Student: A phenylalanine in a helix stands out at this site on the target, a nucleotidyltransferase domain-containing protein from Rhodothermales. The binder is an antibody Fv.

Target: MSAAPTSPSDDAPPWPTPDPSHVQAAVRQLVDAFDPLRIVVFGSFAREEMHPSSDLDLLVVLPEVDHKRDAAVAMRRELSDLPVSKDIVVATPEEIEARRESTWHIIARALDDGITVYSKDQDHVRATPAR

Starting binder: VH: QVQLQQSGTELKKPGASVKISCKATGYIFTWYPIEWIKQRPGHGLEWIGEIDPKDGETNYNENFKGKATFTANTSSNTVYMQLSSLTSEDSAVYYCARIFLFINFYYWGQGTLVTVSA VL: DIVMTQSQKFMSTSVGDRVSVTCKASQNIKNYLAWYQEKPGQSPKTLIYSASIRYSGVPDRFTGSASGTDFTLTITNVQSEDLAEYFCQQYSDTPLTFGGGTKLEIK

The two are predicted to dock like this:
Amino acid sequence: MSAAPTSPSDDAPPWPTPDPSHVQAAVRQLVDAFDPLRIVVFGSFAREEMHPSSDLDLLVVLPEVDHKRDAAVAMRRELSDLPVSKDIVVATPEEIEARRESTWHIIARALDDGITVYSKDQDHVRATPAR
Amino acid sequence: QVQLQQSGTELKKPGASVKISCKATGYIFTWYPIEWIKQRPGHGLEWIGEIDPKDGETNYNENFKGKATFTANTSSNTVYMQLSSLTSEDSAVYYCARIFLFINFYYWGQGTLVTVSA
Amino acid sequence: DIVMTQSQKFMSTSVGDRVSVTCKASQNIKNYLAWYQEKPGQSPKTLIYSASIRYSGVPDRFTGSASGTDFTLTITNVQSEDLAEYFCQQYSDTPLTFGGGTKLEIK
């Protein structure tokens, strides 16, 4: 993205619109720091509806987590060098299964309209050859 | 809603050239490369190459260097593929497609049939 | 170039059955594999990416799996609208390459 000159208006948004390079950087940094099972981009980015004030919405799946709020804070701190507004939801596989039928829950929404951009099990997604 | 709309059927003589268009709507055109794929019955699918409309950078399958040339017009959100020196082996359906991030072909155009006959 | 082999070019099945389409890569491609469905008269549509992840809106009766360089698309509870040709495709390295396709007939 070649930068246009800044607008003379003082009403410019405080954050640039998240773009694909921000997603790639976030995935790289989160994988390196937290070794997640899966990362899902959801919300307006995944729906191709990004606008200047849009957030980058990420669902990060960990095998287990003691405190989800502490994990989300740590992930936001890890991504502090990305100059975009971001929203991080942390989940476990057990929570995903428990929320599968809850169409209003943030985890279910993320899975319904989200796009998985990272999966840890790159060439081994099953324990048995038949399934 | 993401759409890739291709130009219509082409009937050409050997030795001619053809230019196929692919108009992209529903997303930020310069964010993603556009891929081109050839489908010929009995020969499966072949990746021709890609163009990044952000800077016009191209990457061609070696088998199509000299045959295919990609260009992009950011004013009209349109990518073009020109095929030169047409032979009967160029008769095929040609698709444009777009990836999503580093995930492969998420969106496909409707295809453009090119027929080369004497 | 990475060769993708779909050894079965034609398969026949019945509504309600389970069928598996196989694809073999000539070298390690990790999980950089996609499955496409091409119905008669339509352009290809993405079913699976990253070997096992369903594209948005794809029914969960379609599943992808891998064992080493062997990849499988499994369709459970086959429906009449699943009549199509199925292609695997690797995106581990350029040139991007496709399997030869497997035509699924529903009887």

Tutor: That residue is F45. Target residues go unprefixed, while H: and L: mark the binder's heavy and light chains, each numbered sequentially. Every structure and binding effect here comes from computation, not measurement.

Student: L:S56, in CDR-L2, grazes D112. True or false: S to R at position L:56 costs binding.

Tutor: False; it gains predicted binding and becomes the template, our best design so far. Arginine hydrogen-bonds to the A46 backbone and packs against D113 and I115, while H:L101 also reaches I115. A long, positive side chain probably suits this acidic edge.

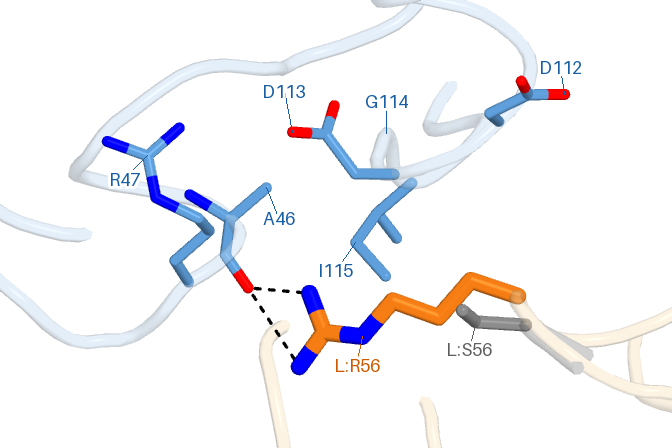
S to R at position L:56 near A46, D113 and I115, with the old side chain gray, the new one orange and target residues blue. Here and below, any dashes link polar atoms that lie close in one sampled model; a bond that most other predictions lack is treated as absent in the text.

Student: H:F100, in CDR-H3, rests against A46, E48 and I115. Is F to R at position H:100 an upgrade?

Tutor: No, it's a steep predicted downgrade, with no reliable placement on the target. Despite the nearby E48, this spot seems to need a hydrophobic ring more than a charge.

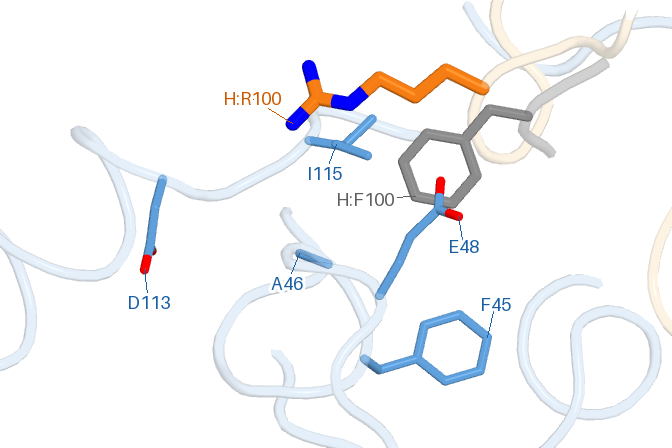
F to R at position H:100, beside F45, A46, E48 and I115.

Student: H:I99 brushes R131, and L:Y91 brushes P129. What do I to L at position H:99 and Y to A at position L:91 do to the complex's strength?

Tutor: Nothing notable in the prediction, so the template stays. Neither replacement holds a steady contact. L:K30 picks up H124, while H:W31 loses M50 and H:L101 loses I115. The original glancing contacts apparently matter little.

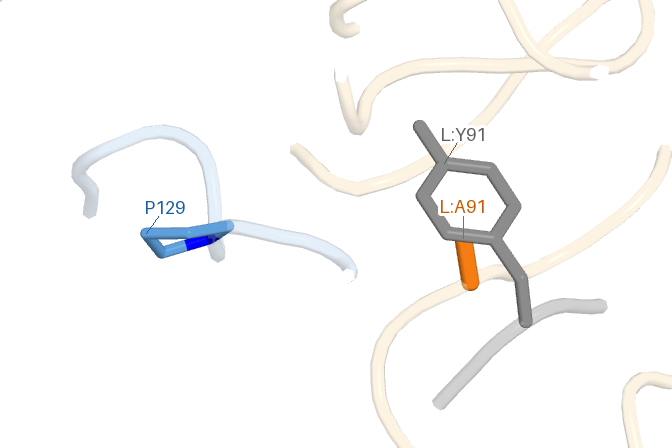
Y to A at position L:91, near P129.

Student: L:S52, in CDR-L2, has no stable contact. Does S to R at position L:52 favour binding or disfavour it?

Tutor: Neither, the model suggests. Arginine only skims Q122, probably too lightly to help, and isn't kept.

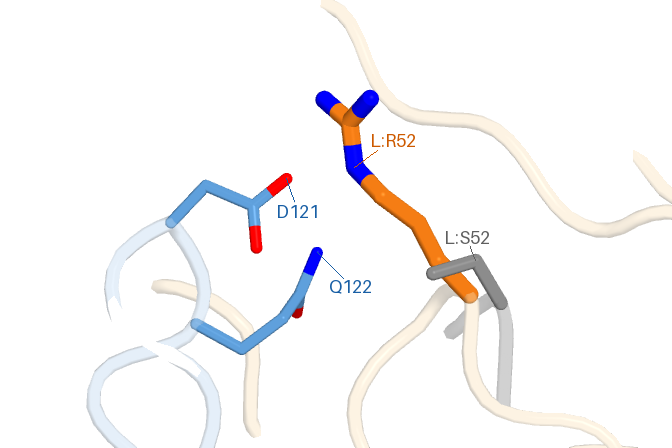
S to R at position L:52, near D121 and Q122.

Student: H:Y32 lies against P20, and framework residue L:Y49 hydrogen-bonds to the T116 backbone. With Y to F at position H:32 and Y to P at position L:49, would binding get stronger?

Tutor: No, predicted binding weakens sharply, leaving no dependable pose. Proline cannot supply that hydrogen bond and may distort the framework, but the two mutations' effects can't be separated.

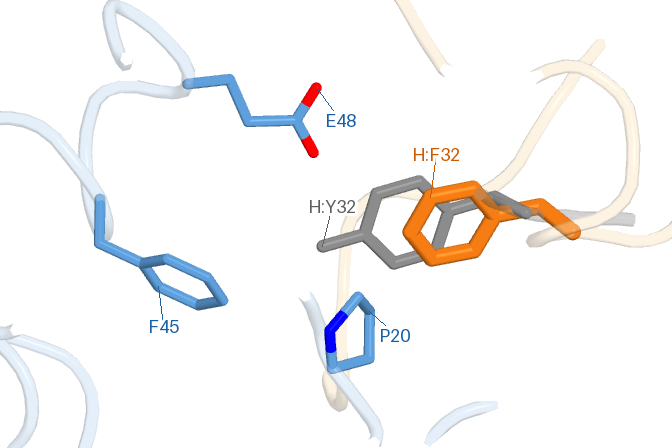
Y to F at position H:32, near P20, F45 and E48.

Student: H:D52 forms a salt bridge with R131, and H:F102 contacts V117 and T128. True or false: D to N at position H:52 with F to W at position H:102 costs binding.

Tutor: False; computed binding improves, and both enter the template. Asparagine loses the bridge, but tryptophan covers V23, Q24, V27, V117 and P129 and hydrogen-bonds to the V117 backbone. H:F100 gains V41 and F45, and H:I103 gains V117, though H:L101 loses I115. The larger ring with its NH donor plausibly helps, but it isn't tested alone.

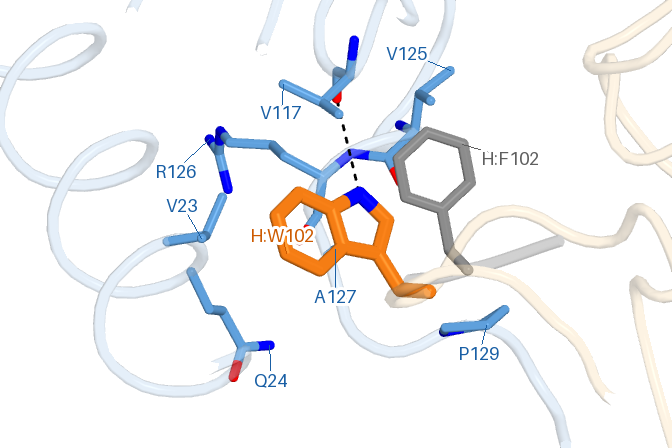
F to W at position H:102, among V23, Q24, V117 and P129.

Student: L:K30, in CDR-L1, just reaches H124. Is K to R at position L:30 an upgrade?

Tutor: No, it's a sideways move in the model and isn't adopted. Arginine sits near the likewise positive R126, which presumably offers it nothing.

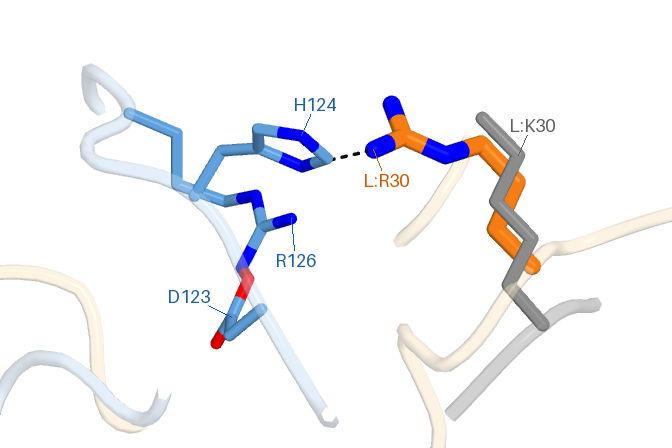
K to R at position L:30, near H124 and R126.

Student: L:S50 lightly touches Q122. What does S to T at position L:50 do to the complex's strength?

Tutor: Nothing notable is predicted, so serine stays. Threonine packs against Q122, but one extra methyl on a polar loop seems to add little.

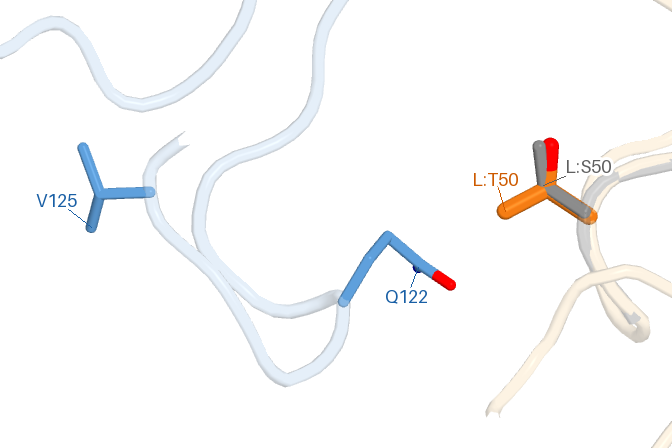
S to T at position L:50, near Q122 and V125.

Student: Neither H:N52 nor H:Y106 holds a steady contact. Do N to D at position H:52 and Y to Q at position H:106 favour binding or disfavour it?

Tutor: They favour it in the prediction, and both carry forward. The restored aspartate doesn't recover its salt bridge, and glutamine merely grazes I115. L:Y49 gains I115, while H:F105 loses it and H:W31 loses T17. These contacts don't clearly explain the improvement.

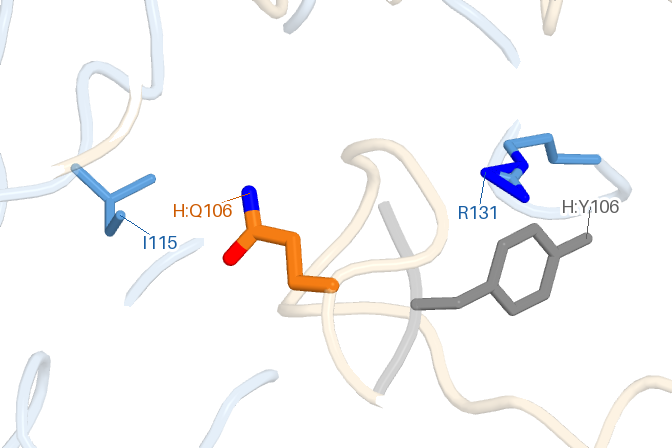
Y to Q at position H:106, near I115 and R131.

Student: H:Y32 still meets P20, and H:F100 now covers F45, A46, E48 and I115. With Y to E at position H:32 and F to R at position H:100, would binding get stronger?

Tutor: No, it's expected to weaken greatly, with no trustworthy pose. Both swaps put charges on largely nonpolar surface. That arginine does similar damage alone in the earlier candidate, so the glutamate's share is unknown.

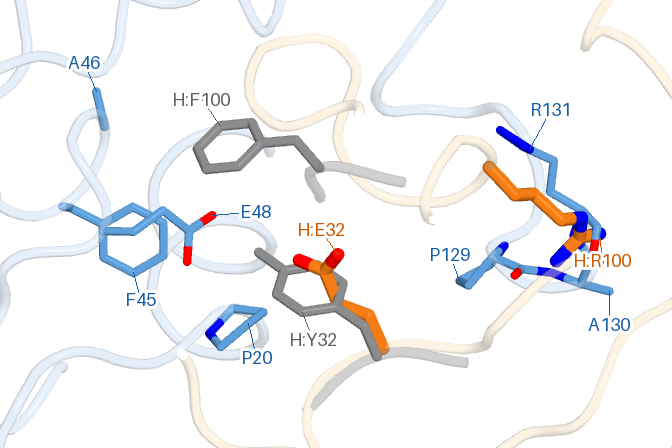
Y to E at position H:32 and F to R at position H:100, laid onto the earlier design's pose near P20, F45, A46 and E48.

Student: H:I99 skims R131, and H:I103 leans on V117. True or false: I to K at position H:99 with I to L at position H:103 costs binding.

Tutor: False; modelled binding rises, making this the template. Lysine has no steady partner, leucine keeps V117, and the pose shifts, with H:F100 leaving E48. CDR-H3 may settle better, but the contacts give no clear reason.

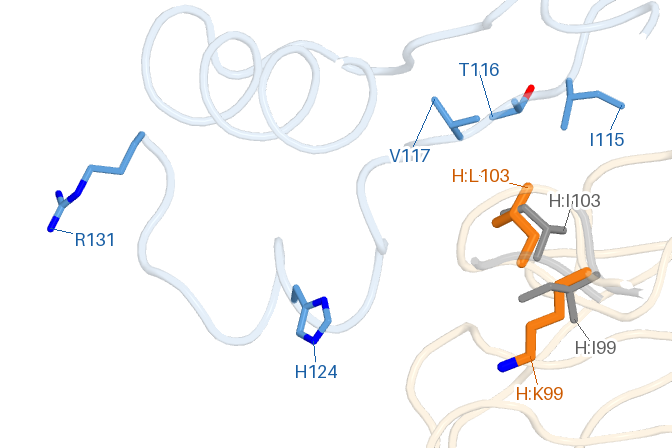
I to K at position H:99 and I to L at position H:103, with I115, V117 and R131.

Student: L:N31 brushes S119 and D121. L:Y49 packs against I115 and T116, keeping its backbone hydrogen bond. Is N to S at position L:31 with Y to F at position L:49 an upgrade?

Tutor: No, it's a large predicted downgrade. The binder shifts, phenylalanine only grazes I115 and T116, and H:L103 loses V117. L:S31 meets H124, H:F100 regains E48 and L:S52 hydrogen-bonds to Q122, without compensating. The missing tyrosine hydroxyl is a likely cause, though not an isolated one.

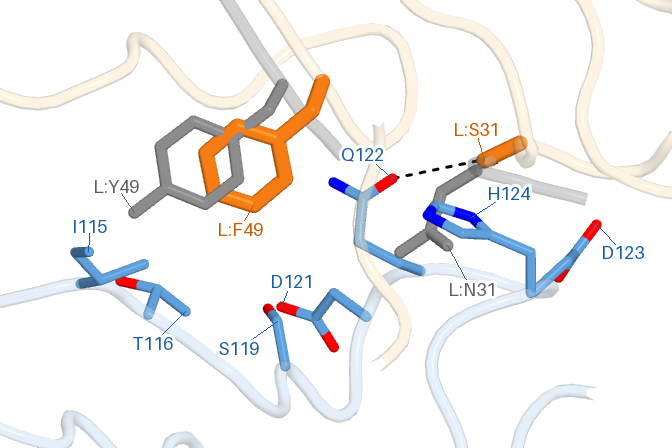
N to S at position L:31 and Y to F at position L:49, near I115, T116, D121 and H124.

Student: H:L101 nestles among P20, V23, F45 and V117, and H:L103 also touches V117. What do L to D at position H:101 and L to F at position H:103 do to the complex's strength?

Tutor: They weaken it severely in the model, and no convincing pose emerges. Burying a carboxylate among hydrophobic residues is probably costly, and the bulkier phenylalanine may contribute.

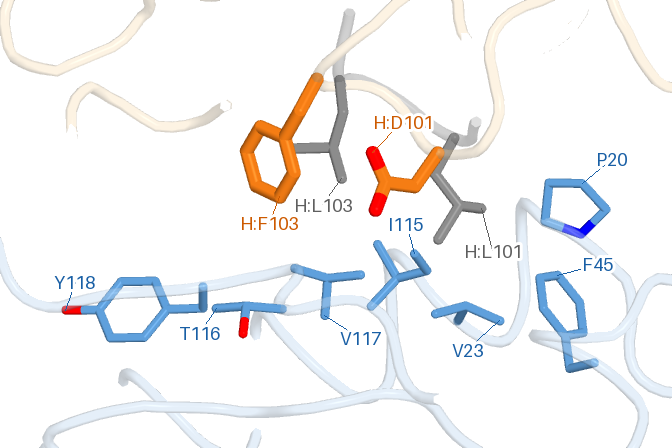
L to D at position H:101 and L to F at position H:103, laid onto the earlier design's pose near P20, V23, F45 and V117.

Student: From those same template contacts, do L to Y at position H:101 and Y to S at position L:49 favour binding or disfavour it?

Tutor: They strongly disfavour predicted binding. Tyrosine keeps P20 and V23 and hydrogen-bonds to the F45 backbone, but loses V117, while serine holds no steady contact. In the shifted pose, H:F100 trades F45 and A46 for E48, H:V2 loses E48, and L:N31 gains D121. An oversized ring, the lost T116 bond or both could be responsible.

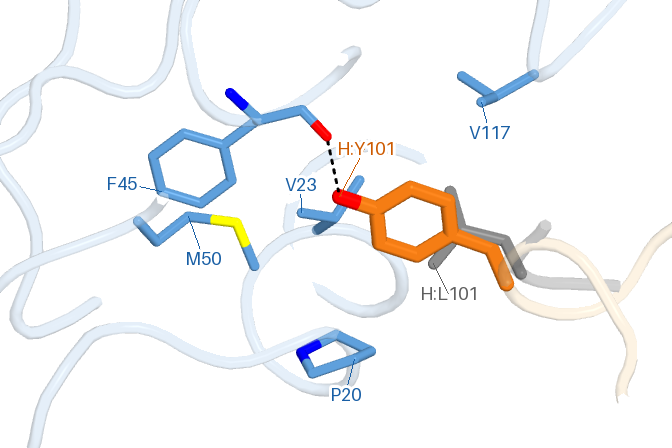
L to Y at position H:101, among P20, V23, F45 and V117.

Student: Which candidate is best overall?

Tutor: The one carrying H:K99, H:W102, H:L103, H:Q106 and L:R56. It is predicted to bind far better than the start, with a confidently modelled interface.

Final binder: VH: QVQLQQSGTELKKPGASVKISCKATGYIFTWYPIEWIKQRPGHGLEWIGEIDPKDGETNYNENFKGKATFTANTSSNTVYMQLSSLTSEDSAVYYCARKFLWLNFQYWGQGTLVTVSA VL: DIVMTQSQKFMSTSVGDRVSVTCKASQNIKNYLAWYQEKPGQSPKTLIYSASIRYRGVPDRFTGSASGTDFTLTITNVQSEDLAEYFCQQYSDTPLTFGGGTKLEIK

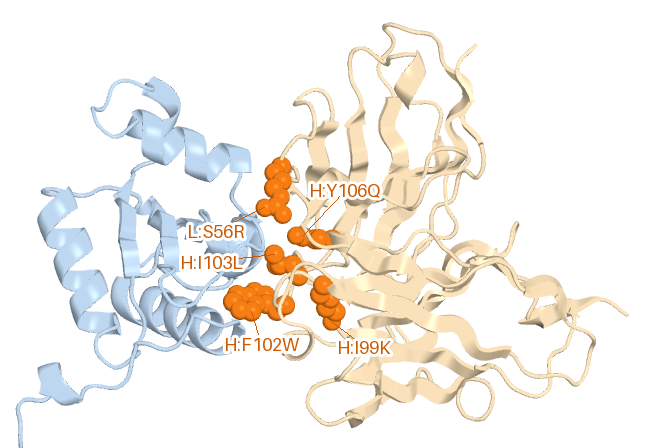
The whole final complex, with the target pale blue, the binder pale orange and side chains that differ from the start as orange spheres.

Student: What does this target want from a binder?

Tutor: The predictions favour a hydrophobic CDR-H3: phenylalanine at H:100 against F45, A46 and I115, leucine at H:101 between P20, V23, F45 and V117, tryptophan at H:102 bonding to the V117 backbone, and an aliphatic H:103. Around it, H:W31 and H:Y32 cover P20, H:R98 and H:Y107 engage E48, L:Y49 bonds to the T116 backbone, and L:R56 reaches A46 and D113.

They argue against arginine at H:100 and, less certainly because those mutations come paired, against aspartate or tyrosine at H:101 and against replacing H:Y32 or L:Y49. Single changes facing Q122 and H124 offer little predicted gain.